# Nanobody variants against a bacterial ester cyclase

A lone aspartate is the only charged residue at this site on an ester cyclase from the Terrabacteria group. It lies in a helix beside two methionines, next to loops rich in proline, phenylalanine and branched hydrophobic side chains. All structures here were modelled, and each verdict on binding came from computation, not measurement.

Target: MTVADIKSIAHQWTALWNAGSDLAVLDELVAPDFVSHSAPPGLPAGPEGVKAWVHIFKTAFPDVYSVVDDVIAEGDRVVERFHAGGTHRGDFFGIPPTGRSGEISGINIFRVVDGKVVEHWGNSDDMGLMQQLGVIPAMG

Starting nanobody: QVQLQESGGGLVQAGGSLRLSCAASGNTDTVLFVGWYRQAPGKEREFVAAIMAMWMTFYADSVKGRFTISRDNAKNTVYLQMNSLKPEDTAVYYCASDLLSYWGQGTQVTVSS

Here is the predicted structure of the unmutated complex.
């Protein structure tokens, strides 16, 4: 697997997190035994879990957009820096729509085996998002 | 509709610990976000900590490293473990949910020097 091939996995993953994306690609992109250390708990295993995860965000942010800012690959790991945003117009983990927009940045790390994502670690500015949506006041 | 009830407040010496509980009842299927806020006499209510879903936690800078928020879904209860307490932590502590639409009655925490 080339460096270009493994880097394309980050781009394919981030493309899922856009309004209008086709989630059928997840059956090809994500391994059946996929584990995320950052996904919401209680999701199904493998590609179905990622589909449910993306659906949560598309429901909450029907205009969601996500952009790859940088990609680094070494061995069986690919790391992406990204930013994403949208307007909060649907339910988001029990938070009713605020009508506010937000944009955050983050990093994802993927472990890739046989052209599929088998493991994921992510971190993003979740507190900044909650502050932008008005759920957590910046000053109390 | 959701009802929130705090418990676990009290008087404690500086350097001590307390655990607050926020028990949710009613339609708890929608209670995925719970925040703790506090208000000292003569001051504005301020954010302390929050938990979203099972795992996303948020803390005010003044409590990071000392306070830990956690959730027990089986009991529909959110906990705030408060360690290394300071006199400045003295306040009424409230839990809130759903964009601050549901609030508990509050529990007094008093930290003596």
């Amino acid at each position: 697997m080339t460096v270009a091939d493994i880097k394309s996995i980050a781009h394919q993953w981030t493309a899922l997190w856009n309004a209008g994306s086709d989630l059928a690609v997840l059956d090809e992109l994500v391994a059946p035994d996929f584990v995320s250390h950052s996904a919401p708990p209680g999701l199904p295993a493998g590609p179905e879990g990622v589909k449910a995860w993306v659906h949560i965000f598309k429901t909450a942010f029907p205009d969601v957009y996500s952009v790859v800012d940088d990609v680094i690959a070494e061995g069986d790991r690919v790391v992406e820096r990204f930013h994403a945003g949208g307007t909060h117009r649907g339910d988001f983990f029990g938070i009713p729509p605020t009508g506010r927009s937000g944009e955050i940045s983050g990093i994802n790390i993927f472990r890739v085996v046989d052209g599929k994502v088998v493991e994921h670690w992510g971190n993003s500015d979740d507190m900044g998002l909650m502050q932008q949506l008005g759920v957590i006041p910046a000053m109390g | 509709q959701v009802q929130l009830q705090e418990s676990g407040g009290g008087l404690v010496q500086a350097g001590g610990s307390l655990r607050l509980s926020c028990a949710a009842s009613g339609n708890t299927d929608t209670v995925l976000f719970v925040g703790w806020y506090r208000q000292a006499p003569g001051k504005e209510r301020e954010f302390v900590a929050a938990i979203m879903a099972m795992w996303m936690t948020f803390y005010a800078d003044s409590v990071k490293g000392r306070f830990t928020i956690s959730r027990d879904n089986a009991k529909n209860t959110v906990y705030l473990q408060m360690n290394s307490l300071k006199p400045e932590d003295t306040a009424v502590y409230y839990c809130a949910s759903d964009l601050l639409s549901y609030w508990g009655q509050g529990t007094q925490v008093t930290v003596s020097s």

Numbering is sequential along each chain, not by an antibody scheme, and every swap is in the binder. At the start, the binder's CDR2 carried Met52, Trp55, Met56 and Phe58 into the site. Leu32 and Phe33 of CDR1, Leu99 of CDR3 and framework residues Tyr37 and Phe47 completed the interface.

Variant 1. W55Q/Y59E, assessed against the target, gave a predicted loss in affinity. The binder's Trp55 had rested on target Pro40 and Pro41, while its Tyr59 only grazed target Met127. The variant had no reliable pose. Aromatic faces stack well on proline, so losing the indole was a plausible cause, though the two swaps were not separated.

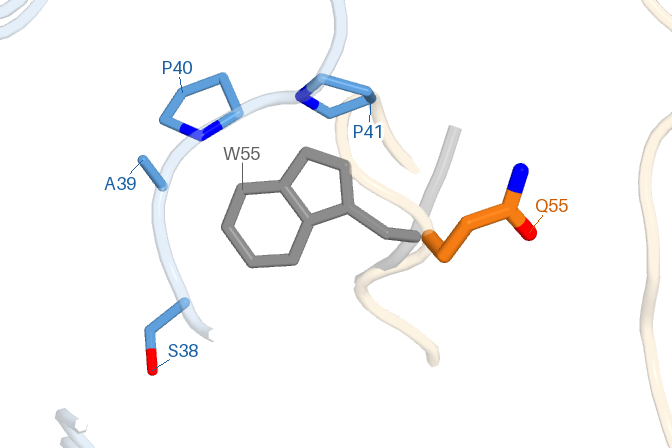
W55Q laid onto the earlier design's pose near target Ser38, Ala39, Pro40 and Pro41, with the old side chain gray, the new one orange and target residues blue. Only one of the repeated predictions is pictured each time, with dashes for its possible hydrogen bonds; the text follows the consensus of the predictions, so the two can differ.

Variant 2. M52Y/W55L, built from the starting design, was predicted to be the weaker binder. Its Met52 had lain against target Phe93, Ile95 and Met130, and Trp55 against the proline pair. No convincing complex emerged. A rigid tyrosine may have crowded the first spot, or leucine may have covered too little of the second.

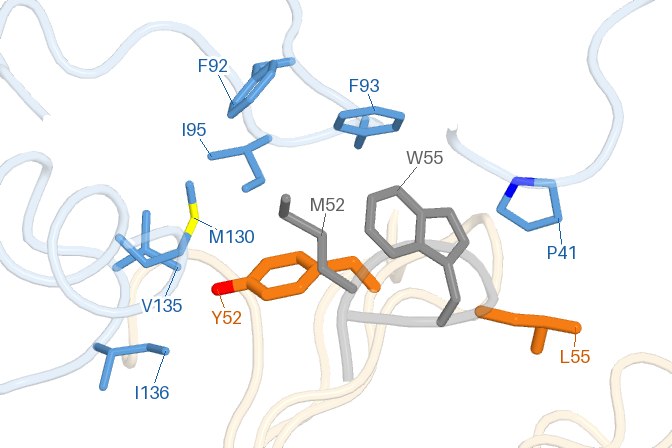
M52Y/W55L with target Pro41, Phe93, Ile95 and Met130.

Variant 3. M52L likely made the binder neither tighter nor looser. Leucine kept the contact with target Ile95 but gave up Phe93 and Met130. This suggested that methionine's longer reach mattered little here. The starting design remained the best design so far.

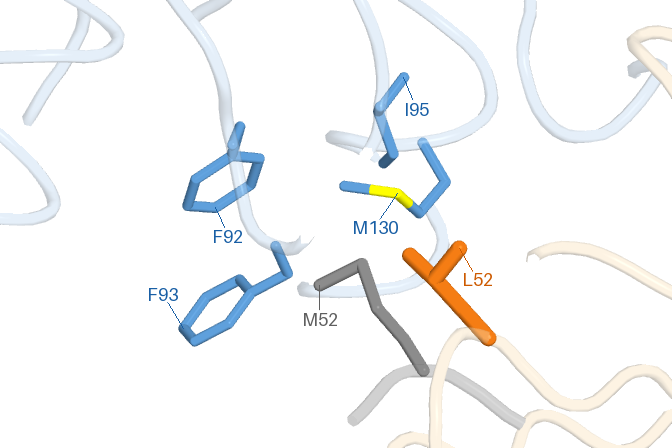
M52L among target Phe92, Phe93, Ile95 and Met130.

Variant 4. F33L/D98K produced essentially no change in computed affinity and was not kept. The binder's Phe33 had touched target Val135 and Ile136; leucine reached only Val135, while binder Phe47 picked up target Met139. Neither aspartate nor lysine at 98 had a steady partner. A smaller hydrophobe at 33 seemed tolerable, at least in this pairing.

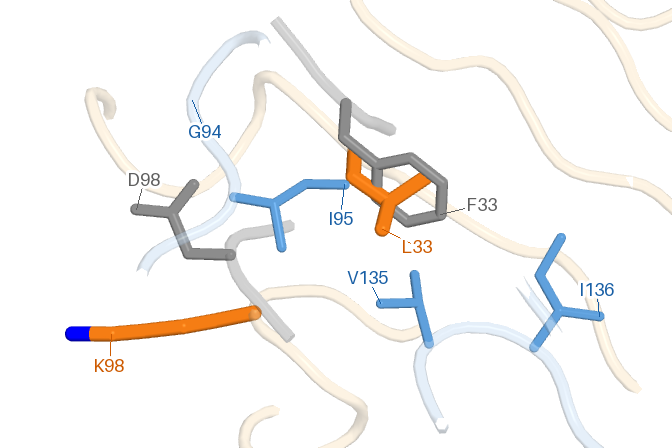
F33L/D98K with target Gly94, Ile95, Val135 and Ile136.

Variant 5. L99W, also made from the starting design, was modelled as the weaker binder. Leu99 in CDR3 had leaned on target Thr98 and Val135, and with tryptophan the complex could not be placed with confidence. There may have been too little room for an indole against these loops.

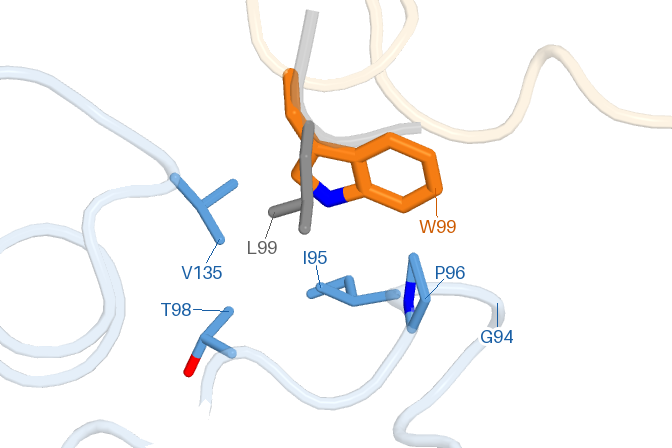
L99W near target Pro96, Thr98 and Val135.

Variant 6. L32N/M56R was predicted to make the binder far tighter. Asn32 sat on target Gly94, as leucine had. At binder position 56, methionine had touched target Phe93, whereas arginine formed a salt bridge with target Asp126 and a hydrogen bond to the backbone of Ser38. The binder's Trp55 also gained a hydrogen bond to that backbone and a contact with target Phe57, while its Met52 lost target Met130. Arginine's long, charged side chain can link an acid to a backbone carbonyl, making it the likelier contributor, although neither swap was tested alone. Both were carried forward in the best design so far.

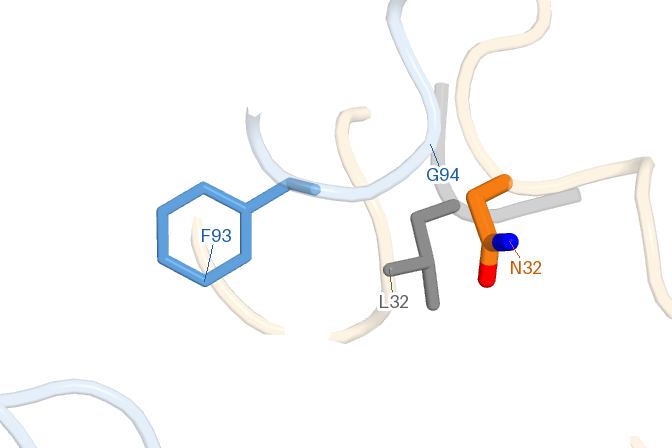
L32N beside target Phe93 and Gly94.

Variant 7. F58L brought a large predicted loss in affinity. The binder's Phe58 had spanned target Asp126, Met127, Met130 and Ile136, joining the helix to the loop after it. With leucine, no dependable pose was found. Hydrophobicity alone was apparently insufficient, and the breadth of the flat ring probably mattered.

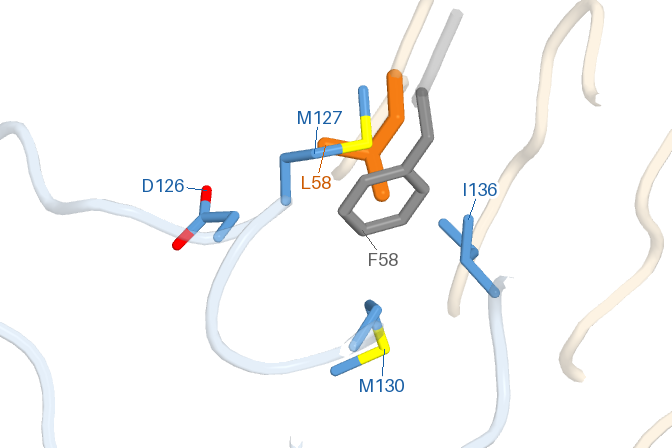
F58L facing target Asp126, Met127, Met130 and Ile136.

Variant 8. L99G, built from the best design so far, was predicted to be the stronger binder. Leucine had contacted target Pro96, Thr98 and Val135; glycine merely brushed Pro96. However, binder Tyr37 gained a hydrogen bond to the backbone of target Val135, and binder Asp98 settled on Pro96. Contacts from binder Asn32 to target Gly94 and from binder Phe47 to target Met127 lapsed. Removing bulk may have let the nanobody seat better, consistent with tryptophan's result here. Gly99 was carried forward.

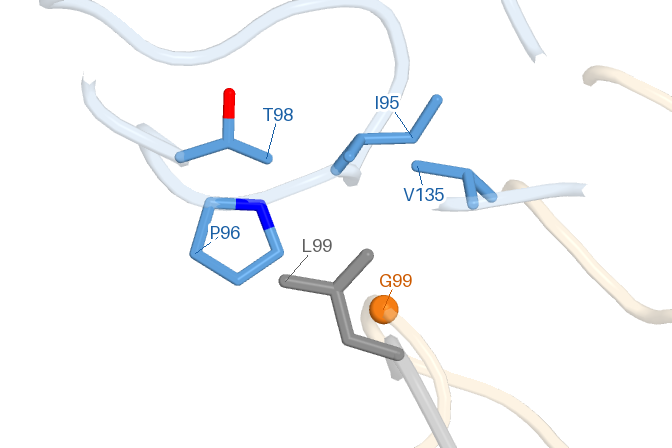
L99G near target Ile95, Pro96, Thr98 and Val135.

Variant 9. W55F likely made the binder looser. In the best design so far, Trp55 hydrogen-bonded to the backbone of target Ser38 and Ala39 and lay against Ala39, Pro40, Pro41, Phe57 and Phe93. Phenylalanine kept most of that packing but lost Phe57 and the hydrogen bonds, and binder Phe47 came away from target Pro137. The indole's greater size and its NH donor both plausibly counted.

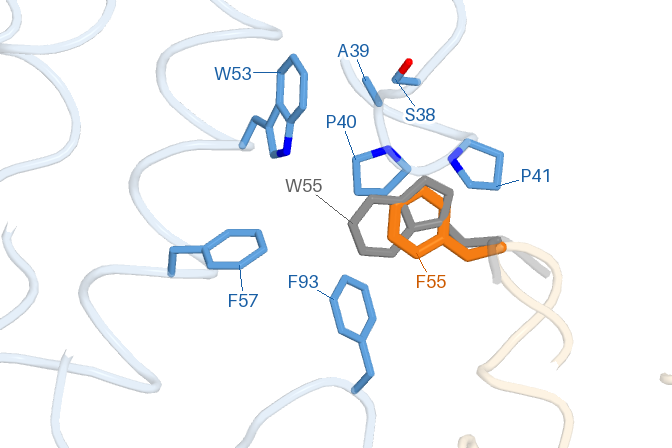
W55F with target Ser38, Ala39, Pro40, Pro41, Phe57 and Phe93.

Variant 10. F33Q/F58Y showed a steep fall in computed affinity. By then, binder Phe33 nestled among target Ile95, Met130, Val135 and Ile136, sharing Met130 and Ile136 with binder Phe58. The variant had no trustworthy pose. Both swaps brought polar groups to a greasy patch, where shedding water would be costly, but their shares of the loss could not be told apart.

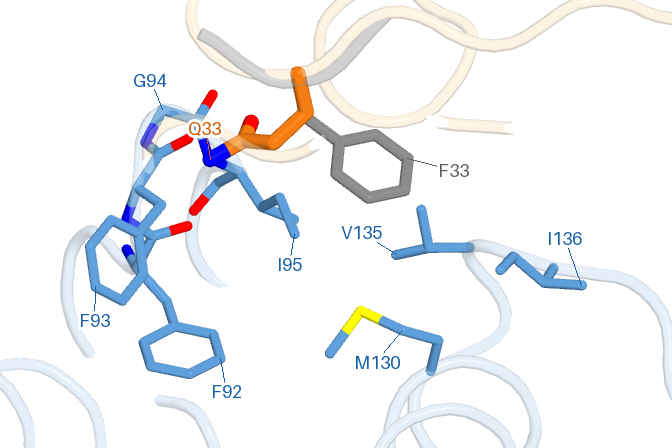
F33Q laid onto the earlier design's pose among target Phe93, Ile95, Met130, Val135 and Ile136.

Variant 11. F58R/D98L, made from the best design so far, was predicted to be much the weaker binder. It replaced the ring lying across the target helix and the aspartate resting on target Pro96, and no clear binding mode resulted. Although target Asp126 was close to binder position 58, the other partners there were hydrophobic and probably suited arginine poorly. Leu98's own effect was unknown.

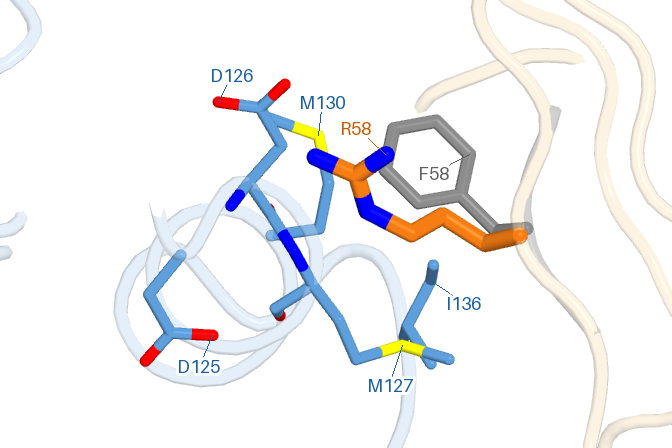
F58R laid onto the earlier design's pose near target Asp126, Met127, Met130 and Ile136.

Variant 12. M52W/F58H was expected to make the binder far looser. Binder Met52 had been touching target Phe93, and Phe58 its usual patch around target Met127 and Met130. The model could not settle on a complex. Histidine is smaller and more polar than phenylalanine, while tryptophan may have overfilled position 52. Either could have been responsible.

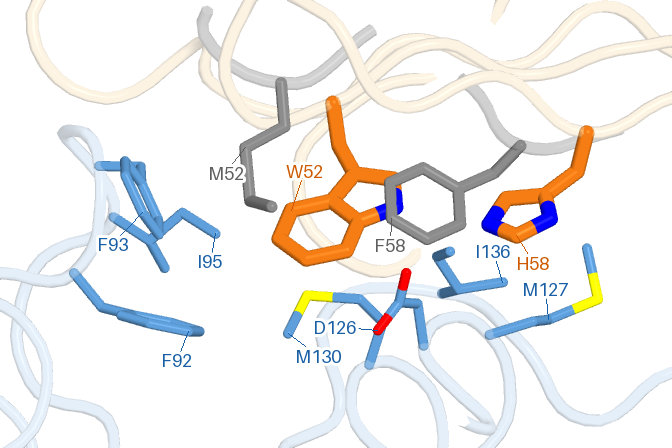
M52W/F58H with target Phe93, Ile95, Asp126, Met127, Met130 and Ile136.

Variant 13. F58W, assessed against the target, gave a predicted loss in affinity. Tryptophan retained the same partners, target Asp126, Met127, Met130 and Ile136, so the contacts did not explain the loss. The larger ring may simply have fitted that surface less well.

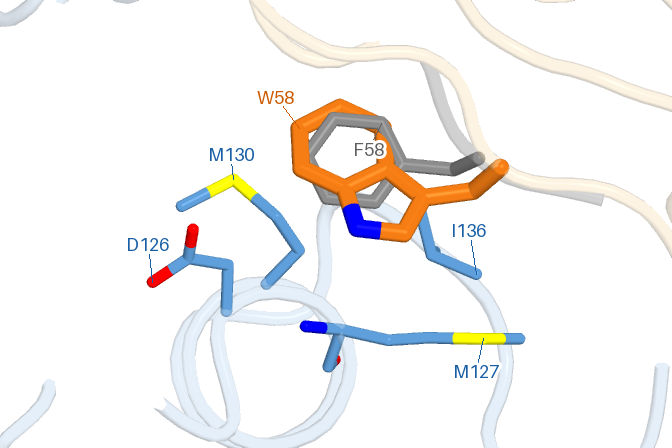
F58W against target Asp126, Met127, Met130 and Ile136.

Variant 14. S101E, built from the best design so far, was modelled as neither stronger nor weaker, and was not kept. Neither serine nor glutamate at this CDR3 position held a lasting contact, although binder Asp98 slipped off target Pro96. The added charge presumably faced solvent.

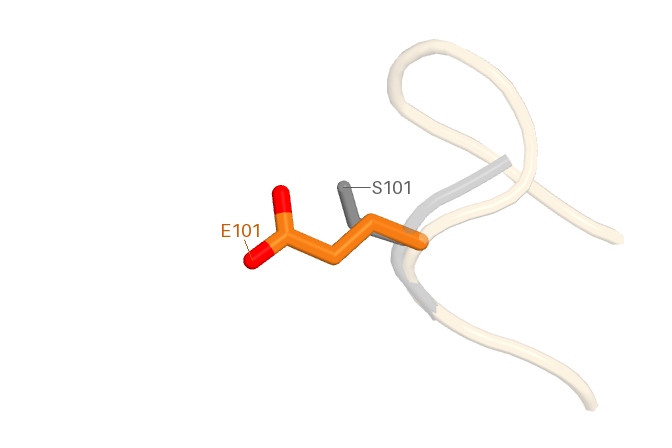
S101E, with no target residue close enough to be drawn.

Variant 15. W55M likely made the binder far looser. The swap removed the indole that had covered target Pro40 and Pro41, reached Phe57 and Phe93, and bonded to the loop backbone. No credible pose remained. Methionine has neither a ring nor a side-chain donor, which may be why it fared worse than phenylalanine.

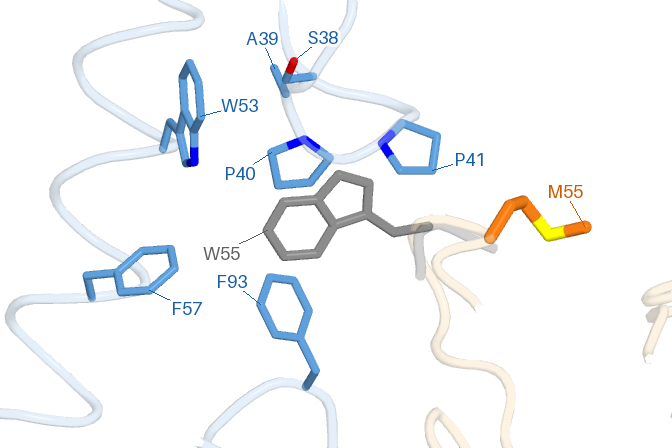
W55M with target Ser38, Ala39, Pro40, Pro41, Phe57 and Phe93.

Variant 16. M54R lowered the computed affinity. The binder's Met54 had only skimmed target Pro41, and arginine lay more fully against it, so the contacts offered no clear reason. Unlike Arg56, this arginine found no acidic partner, and an unpaired charge beside a proline may have been a cost.

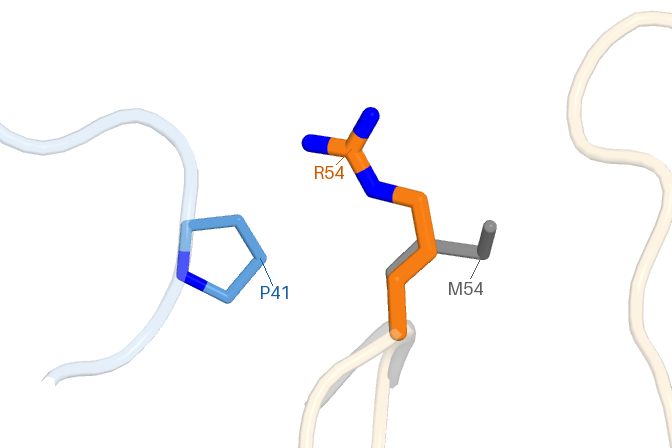
M54R next to target Pro41.

Variant 17. N32K/D98G, made from the best design so far, was predicted to be the stronger binder. Lys32 lay on target Phe93, as Asn32 had by this stage. Gly98 only grazed target Gly94 and Pro96, where aspartate had pressed on Pro96, and binder Leu100 gained a contact with target Val135. A second glycine may have let CDR3 bring that leucine in, and lysine's long aliphatic stem could suit an aromatic neighbour. Neither swap was isolated, and both were carried forward.

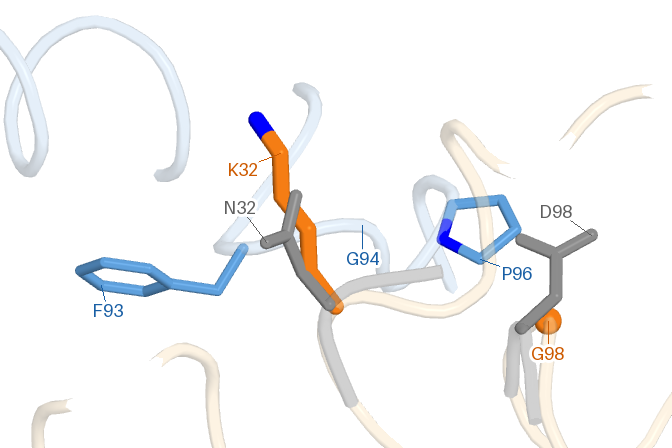
N32K/D98G near target Phe93, Gly94 and Pro96.

Variant 18. T30S/F58L likely made the binder looser. Binder position 30 made only glancing contact with target Gly94 before and after. Leu58 kept target Asp126 and Met127 but fell short of Met130 and Ile136. Binder Phe33 also lost Ile136, and Trp55 lost its hydrogen bond to target Ala39. New packing of Trp55 on target Ser38 and of binder Arg56 on Asp126 evidently did not compensate. As in variant 7, leucine seemed too small for this patch, though here a pose survived.

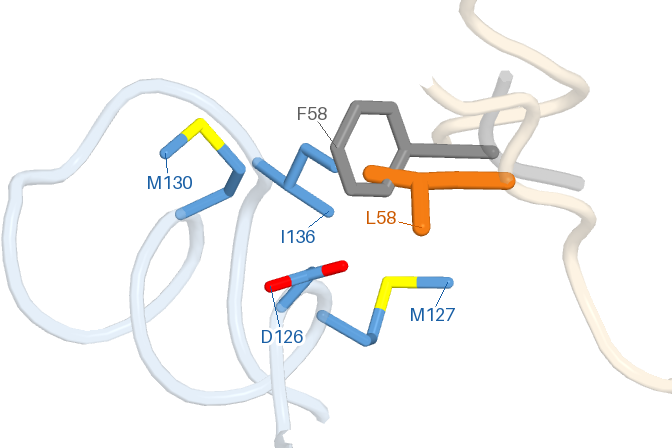
F58L with target Asp126, Met127, Met130 and Ile136.

The best design overall was variant 17, which differed from the start by L32K/M56R/D98G/L99G. It had a confidently modelled interface and was predicted to bind far better than the starting nanobody.

Final nanobody: QVQLQESGGGLVQAGGSLRLSCAASGNTDTVKFVGWYRQAPGKEREFVAAIMAMWRTFYADSVKGRFTISRDNAKNTVYLQMNSLKPEDTAVYYCASGGLSYWGQGTQVTVSS

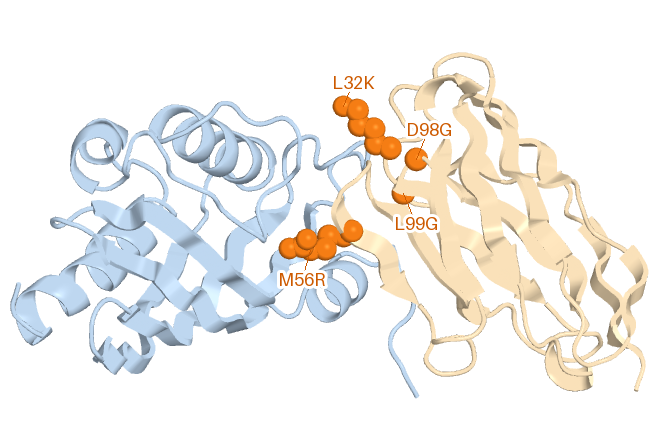
The whole final complex, with the target pale blue, the binder pale orange and side chains that differ from the start as orange spheres.

For this target, the predictions favored a binder anchored by three CDR2 residues. Position 55 did best as tryptophan, covering target Pro40 and Pro41 and hydrogen-bonding to the backbone just before them. Arginine at 56 paired with target Asp126 and the Ser38 backbone, though it was only tested alongside L32N. Position 58 did best as phenylalanine, spanning target Met127, Met130 and Ile136. Every variant that altered 55 or 58 fared worse.

Around these, binder Phe33 covered target Ile95, Met130, Val135 and Ile136 and made a backbone-to-backbone hydrogen bond with Phe93. Binder Lys32, Met52 and Ala53 also met Phe93, and leucine was tolerated at 52 and, with D98K, at 33. Binder Tyr37, Phe47 and Leu100 held the target loop from Val135 to Pro137. The predictions favored glycine at 99 and, together with Lys32, at 98. They argued against bulk at 99, arginine at 54 and, more tentatively, large rings at 52 or polar side chains facing the target's methionines.